# Nanobody substitutions against a DUF448 protein

A tryptophan on a helix, flanked by lysines and a glutamine, marks this site on the DUF448 domain-containing protein from Desulfobulbus. Every structure and binding effect here is computed rather than measured.

Target, possibly one domain of the protein: MKRGHVPLRTCRGCGSRRPQKELQRLVYRQGILVESEKGMGRAVYCCRSMMCWKRLQKNKKILKRAFRLQG

Starting nanobody: QGQLVESGGGLVQPGGSLRLSCADAGSTFRDAIMAWYRQAPGKERELVARIDFDGDTFYADFVKGRFTISRDNAKSTLYLQMNSLKPEDTAMYYCARDSLPRGRVRLYWGQGTRVTVSA

A model of the two together, with the target as the first chain:
Amino acid sequence: MKRGHVPLRTCRGCGSRRPQKELQRLVYRQGILVESEKGMGRAVYCCRSMMCWKRLQKNKKILKRAFRLQG
Amino acid sequence: QGQLVESGGGLVQPGGSLRLSCADAGSTFRDAIMAWYRQAPGKERELVARIDFDGDTFYADFVKGRFTISRDNAKSTLYLQMNSLKPEDTAMYYCARDSLPRGRVRLYWGQGTRVTVSA
């Protein structure tokens, strides 16, 4: 396989490693996660399934660490 | 596209109470994270309270136990019980829905309901 093909990211809902294009990129805005295909700053990745999105939303440790949230 | 309709706003004296409602005609209420935001004149919109699909809540610090967010999935309705209202609570209050079906996340907003707290 060639170096530098499609980058892999870990889904923070289910733990699967998938090509980045198969995942949604989420950022934290005004107390809520929203999708951001482009942009700067911290993000987490998640499969485009309701199950993975719900699991991510409940994973407070991941969200606090990724976005440096207090409390 | 917005299928959120807020109601329950009005004029109330300091110390009074109001209950805001938000009817969601959309198909994904049960799975959504629902929130109330407010915007006073000349200020940015700010989070008041959030409730997720399991009923777990978060409140902004200024709420200090005076407001309670709740949801009724059978009626697809979000509520905000506001007690001990102060003049500083005067604002337009907005319902928001954050859900991610297959495809793109969309944060949907209602048109708002006005709350005025004055003597």
């Amino acid at each position: 396989m060639k170096r530098g093909h499609v980058p892999l990211r870990t889904c923070r809902g289910c733990g699967s490693r998938r090509p980045q294009k198969e995942l949604q990129r989420l950022v934290y805005r005004q107390g809520i996660l929203v999708e951001s295909e482009k942009g700067m700053g911290r993000a987490v990745y998640c499969c485009r399934s309701m199950m993975c999105w719900k699991r991510l939303q409940k994973n407070k440790k991941i969200l606090k660490r990724a976005f440096r949230l207090q409390g | 596209q917005g299928q959120l309709v807020e109601s329950g706003g009005g004029l109330v004296q300091p110390g009074g109470s109001l209950r805001l409602s938000c009817a969601d005609a959309g198909s994904t209420f049960r799975d959504a994270i629902m929130a109330w935001y407010r915007q006073a004149p000349g200020k940015e919109r700010e989070l008041v309270a959030r409730i997720d699909f399991d009923g777990d809540t978060f409140y902004a610090d200024f709420v200090k136990g005076r407001f309670t967010i709740s949801r009724d999935n059978a009626k697809s309705t979000l509520y905000l019980q506001m007690n001990s209202l102060k003049p500083e609570d005067t604002a337009m209050y907005y319902c928001a829905r954050d859900s991610l079906p297959r495809g793109r996340v969309r944060l949907y907003w209602g048109q708002g309901t006005r709350v005025t707290v004055s003597a």

Numbering is sequential along each chain, with no antibody scheme. Each mutant is compared with the working design, the best so far.

## Valine 105 to threonine

The short version for valine 105 to threonine: likely better binding. In CDR3, valine rests against target Leu26 and Val34. Similarly sized threonine adds a hydroxyl and hydrogen bonds to target Gln24 and Trp53, plausibly explaining the gain. This mutant becomes the working design.

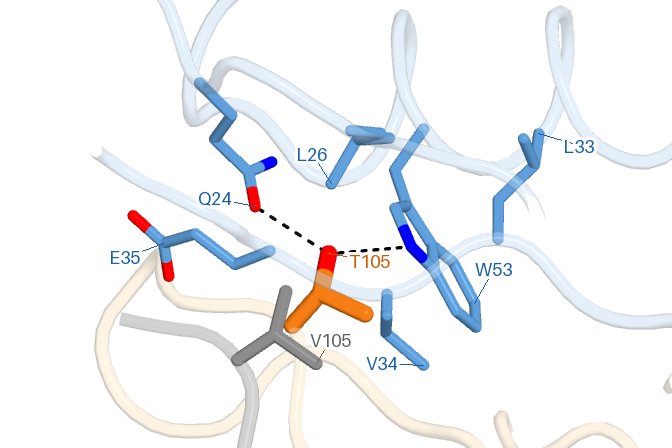
Valine 105 (gray) to threonine (orange), with target residues including Gln24 and Trp53 in blue. Only one of the repeated predictions is pictured each time, with dashes for its possible hydrogen bonds; the text counts only contacts that most of the models share.

## Glycine 103 to glutamate, threonine 105 to isoleucine

Carrying glutamate 103 and isoleucine 105, the binder is predicted to attach less firmly. These CDR3 positions give up hydrogen bonds to target Arg48, Gln24 and Trp53. Isoleucine's new packing and backbone bonds to target Glu35 apparently fall short, though neither substitution can be blamed alone.

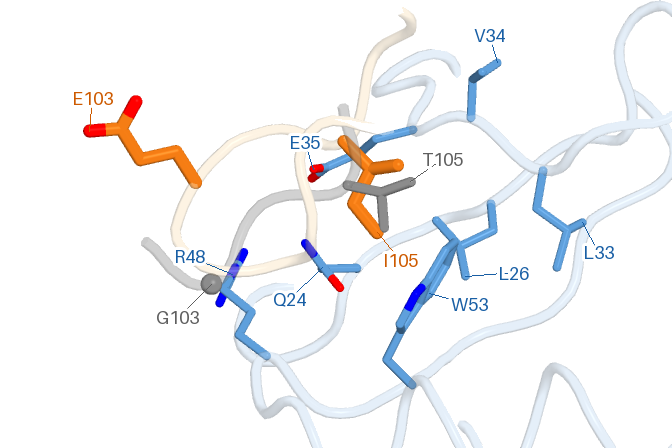
Glycine 103 to glutamate and threonine 105 to isoleucine, with target Gln24, Glu35 and Arg48.

## Aspartate 52 to isoleucine

Swapped into the working design, isoleucine 52 sharply impairs predicted binding. The CDR2 aspartate forms a salt bridge with target Lys58; isoleucine only grazes target Gln57, and the binder shifts. Losing the charge pair is the probable cost.

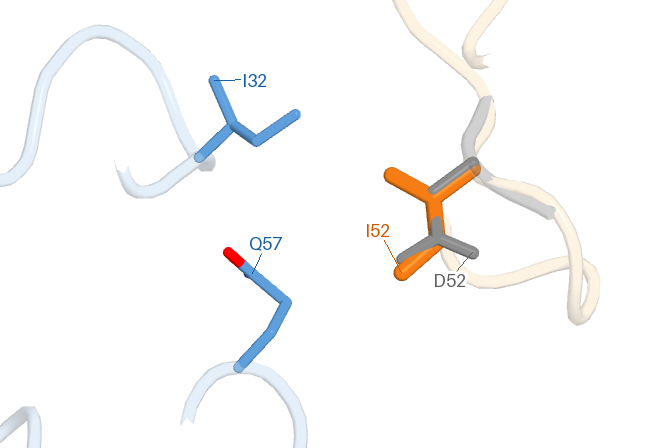
Aspartate 52 to isoleucine, with target Ile32 and Gln57 and the old binder overlaid on the new pose.

## Threonine 105 to arginine

Arginine at 105: likely a far poorer binder than the working design. Contacts with target Leu33 replace the bonds to Gln24 and Trp53, and binder Arg106 loses its salt bridge to target Glu35. Arginine seems too long for threonine's niche.

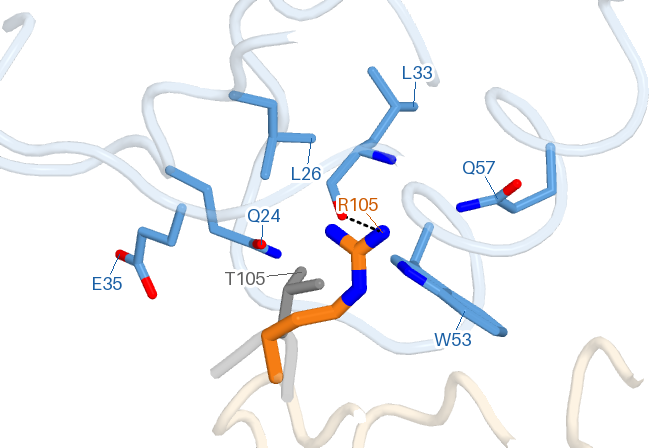
Threonine 105 to arginine, with target Gln24, Leu33 and Glu35.

## Phenylalanine 53 to tryptophan

The short version for phenylalanine 53 to tryptophan: likely no real change. Either CDR2 ring lies against target Lys54, Gln57 and Lys58, so the larger one appears to add little. Phenylalanine stays.

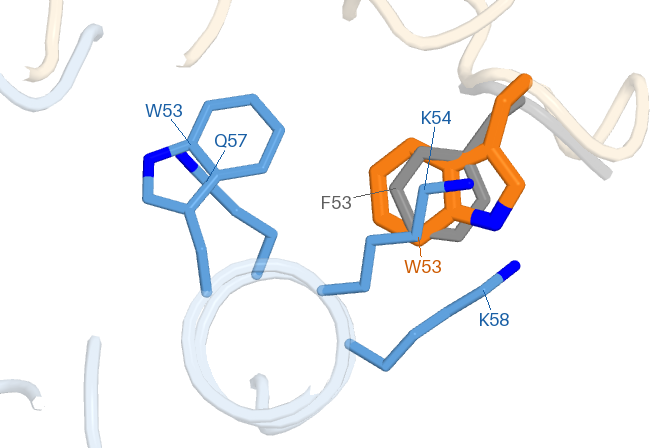
Phenylalanine 53 to tryptophan, with target Lys54, Gln57 and Lys58.

## Isoleucine 33 to asparagine

Carrying asparagine 33, the binder is expected to attach far less firmly. The CDR1 isoleucine sits against target Trp53 and Gln57, whereas the mutant cannot be placed reliably. A polar amide is presumably poor cover for the target's ring.

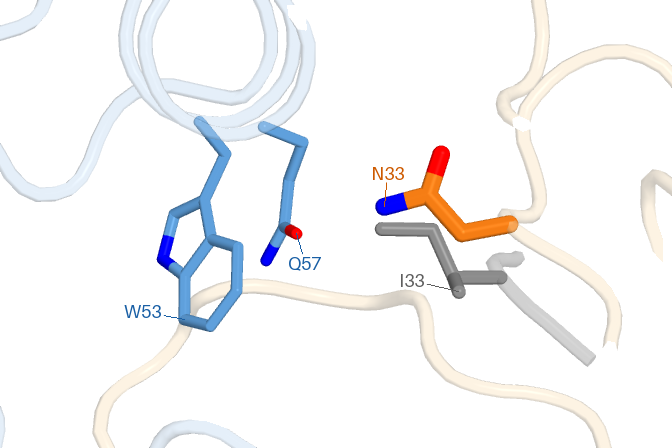
Isoleucine 33 to asparagine, with target Trp53 and Gln57.

## Threonine 105 to tyrosine

In the working design, tyrosine 105 impairs modelled binding. The ring leans on target Val34 and Glu35, and the bonds to target Gln24 and Trp53 disappear. Its hydroxyl probably sits too far out to replace threonine's.

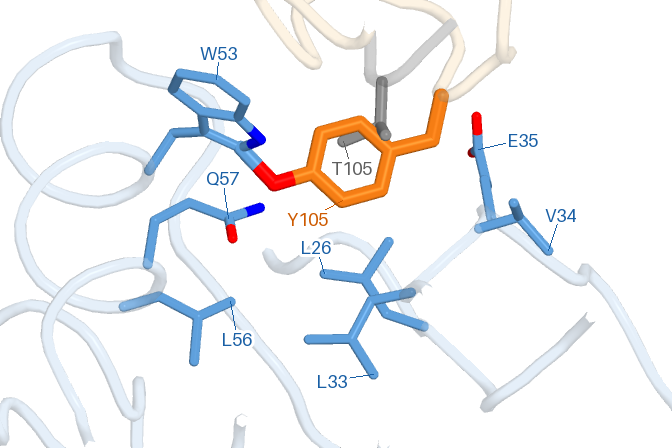
Threonine 105 to tyrosine, with target Val34, Glu35 and Trp53.

## Glycine 103 to tyrosine

Tyrosine at 103: likely a poorer binder than the working design. The backbone bond to target Arg48 survives, so local contacts do not explain the drop. Elsewhere, binder Pro101 gains packing while binder Leu47 and Arg50 lose contacts.

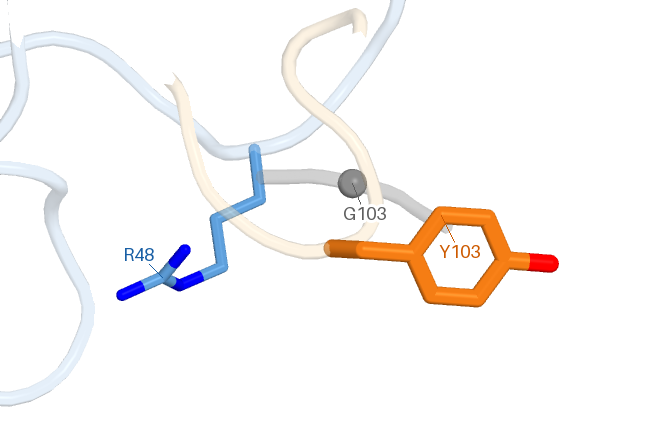
Glycine 103 to tyrosine, with target Arg48.

## Glycine 103 to proline

The short version for glycine 103 to proline: likely worse binding. The backbone bond to target Arg48 goes, as do links from binder Thr105 to target Trp53 and binder Arg106 to target Glu35. Rigid proline may distort a loop that relies on glycine's flexibility.

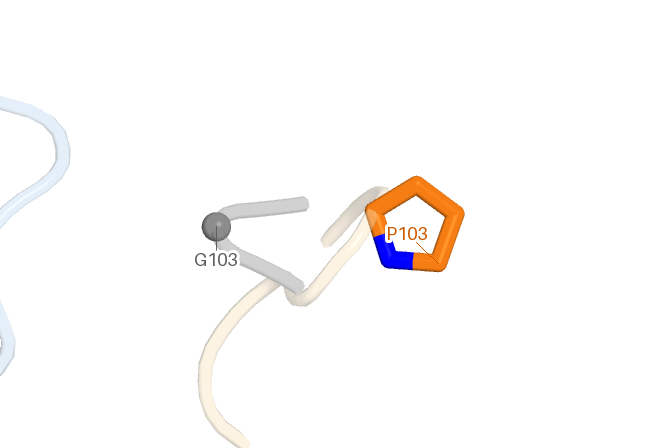
Glycine 103 to proline, with the old binder overlaid on the new pose.

## Phenylalanine 53 to aspartate

Carrying aspartate 53, the binder is predicted to attach far less firmly. Phenylalanine covers target Lys54, Gln57 and Lys58, but this mutant finds no dependable placement. Even beside lysines, negative charge seems unable to replace the ring's packing.

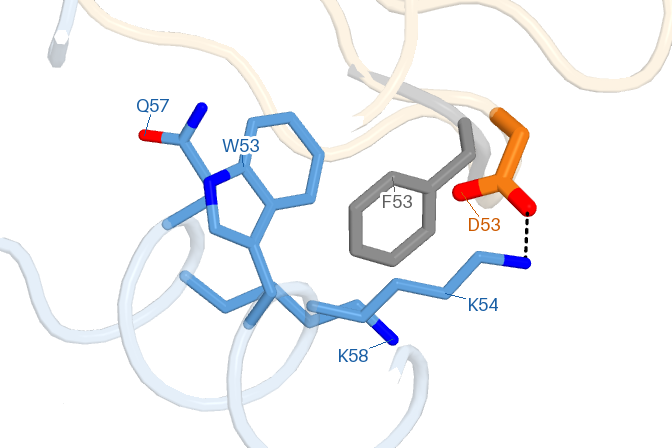
Phenylalanine 53 to aspartate, with target Lys54, Gln57 and Lys58.

## Phenylalanine 58 to aspartate

Swapped into the working design, aspartate 58 boosts predicted binding. This CDR2 position trades contact with target Phe67 for a salt bridge to target Lys60, and binder Phe53 now reaches target Trp53. An acid may better suit this lysine-rich stretch. The substitution is kept alongside Thr105.

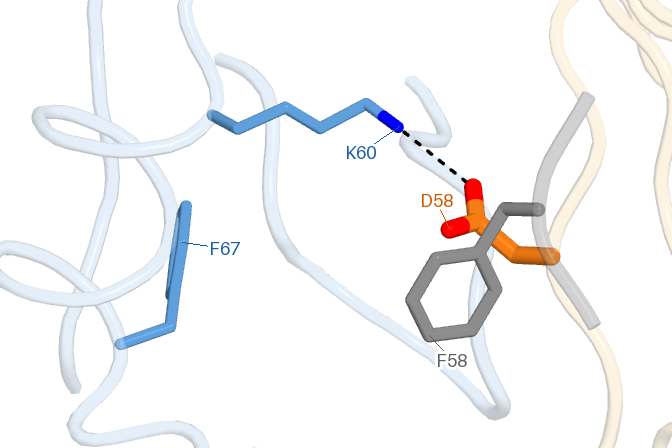
Phenylalanine 58 to aspartate, with target Lys60 and Phe67.

## Phenylalanine 53 to glutamine, arginine 104 to serine

Glutamine at 53 with serine at 104: likely a far poorer binder. The ring against the target helix goes, as does a CDR3 positive charge close to target Arg48, and no trustworthy complex emerges. Ring loss would fit the aspartate 53 result, but the substitutions are not separated.

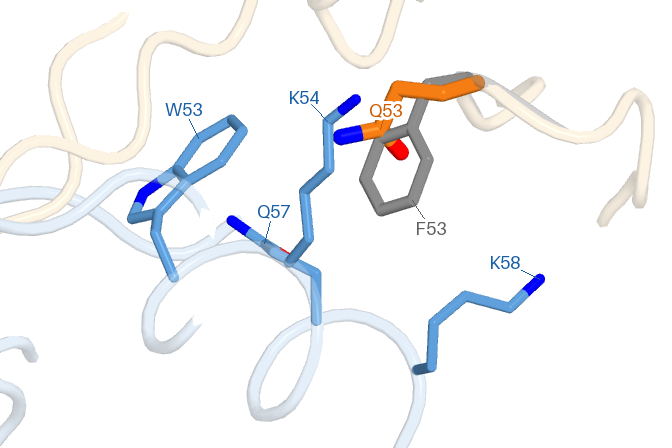
Phenylalanine 53 to glutamine, overlaid on the earlier pose, with target Trp53, Lys54, Gln57 and Lys58.

## Glycine 103 to aspartate, threonine 105 to asparagine

The short version for aspartate 103 with asparagine 105: likely much worse binding. Hydrogen bonds to target Arg48, Gln24 and Trp53 vanish. Aspartate finds no stable partner and asparagine merely brushes target Glu35, suggesting that polarity alone is insufficient. Either substitution could be responsible.

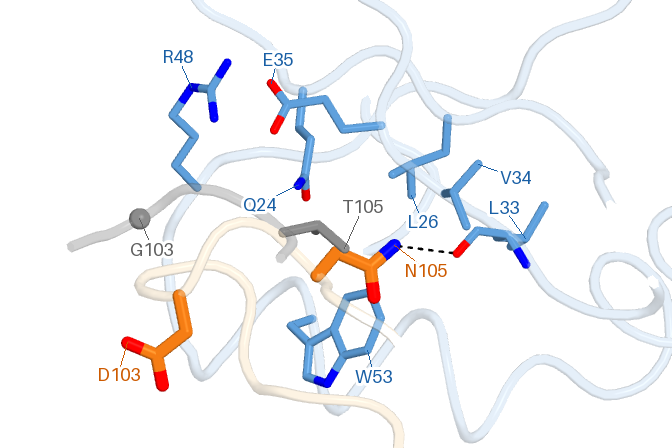
Glycine 103 to aspartate and threonine 105 to asparagine, with target Gln24, Arg48 and Trp53.

## Phenylalanine 53 to tryptophan, aspartate 98 to asparagine

Carrying tryptophan 53 and asparagine 98, the binder is expected to attach more firmly. Tryptophan keeps phenylalanine's partners. In CDR3, asparagine still touches target Ile32 and adds hydrogen bonds to target Gln57 and the Leu33 backbone. Its amide can donate bonds that aspartate cannot, a plausible source of the gain, though it is never tested alone. Both substitutions enter the working design.

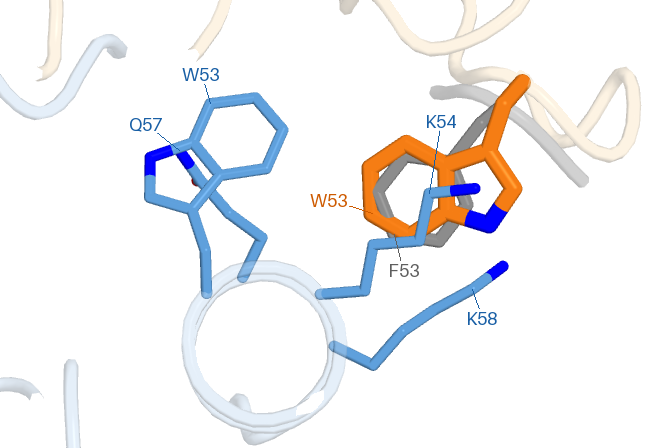
Phenylalanine 53 to tryptophan, with target Trp53, Lys54, Gln57 and Lys58.

## Threonine 105 to valine

Placed in the working design, valine 105 greatly impairs computed binding. It keeps the backbone bond to target Gln24 and contact with target Leu26, but cannot make side-chain hydrogen bonds to target Gln24 and Trp53. The near-identical shapes point to the hydroxyl as the difference.

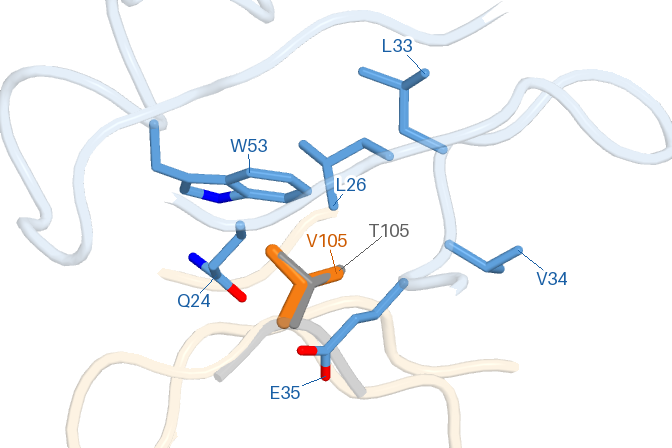
Threonine 105 to valine, with target Gln24, Leu26 and Trp53.

## Arginine 50 to histidine

Histidine at 50: likely on par with the working design. The CDR2 arginine only skims target Gly31 and Gln57, and histidine is similarly peripheral to target Gly31 and Lys60. Little seems at stake, and arginine stays.

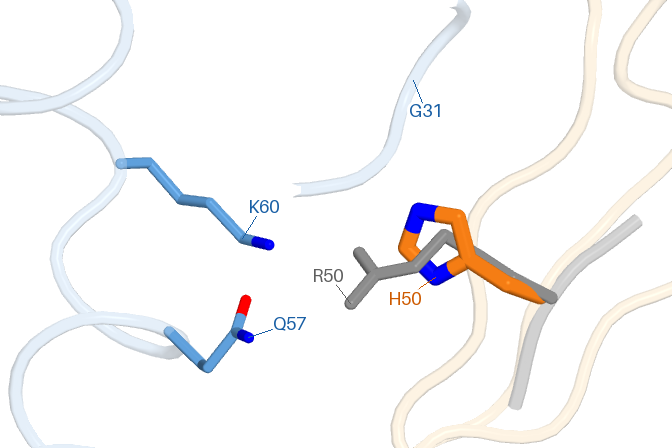
Arginine 50 to histidine, with target Gly31, Gln57 and Lys60.

## Leucine 100 to phenylalanine, leucine 107 to phenylalanine

The short version for phenylalanine at both 100 and 107: likely worse binding. In CDR3, Phe100 keeps target Met50 and Trp53 and adds Gln24, Arg48 and Ser49. However, binder Phe107 loses target Val34, and binder Arg106 loses target Glu35. The added bulk may displace the loop, with each ring's share unknown.

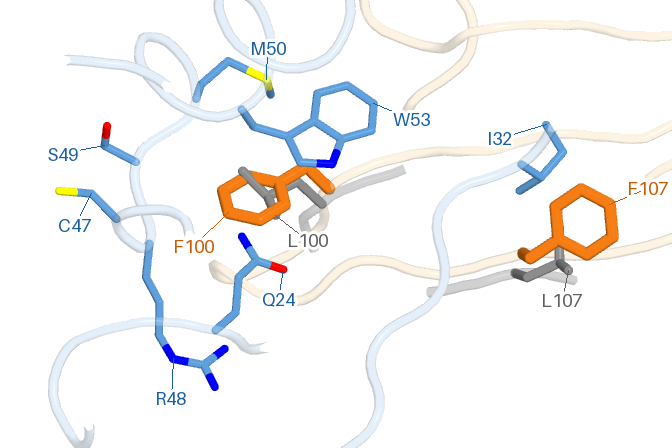
Leucines 100 and 107 to phenylalanine, with target Ile32, Met50 and Trp53.

## What the target wants

The best design carries valine 105 to threonine, phenylalanine 58 to aspartate, phenylalanine 53 to tryptophan and aspartate 98 to asparagine. It is predicted to bind far better than the start, with a confidently modelled interface.

Final nanobody: QGQLVESGGGLVQPGGSLRLSCADAGSTFRDAIMAWYRQAPGKERELVARIDWDGDTDYADFVKGRFTISRDNAKSTLYLQMNSLKPEDTAMYYCARNSLPRGRTRLYWGQGTRVTVSA

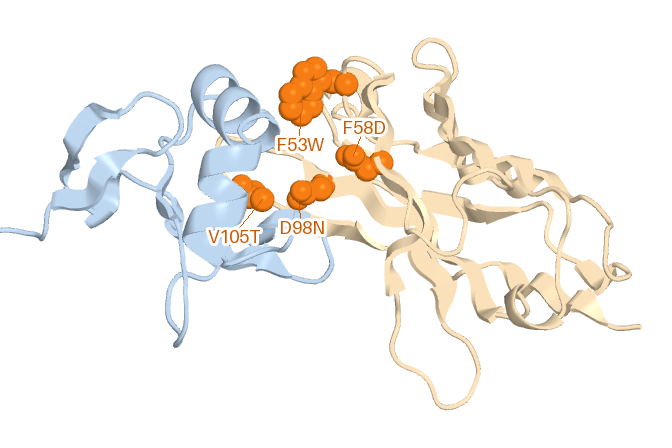
The final complex, target pale blue and binder pale orange, with substituted side chains as orange spheres.

Against the target helix, the predictions favor an aromatic ring at binder position 53, hydrophobic Ile33 and acidic Asp52, which joins binder Asp54 and Asp56 around target Lys58. They also prefer aspartate to phenylalanine at binder 58, although its bridge to target Lys60 is not a clear contact in the final complex.

In CDR3, they favor flexible Gly103 and compact Thr105, whose hydroxyl reaches target Gln24 and Trp53. Binder Asn98, tested together with tryptophan 53, links the target's strand and helix, and leucines at 100 and 107 fare better than paired phenylalanines.

The predictions argue against replacing the binder's packing side chains at 33 or 53 with polar ones, trading the charge at 52 for a hydrophobe, adding a side chain at 103, and enlarging Thr105 or removing its hydroxyl.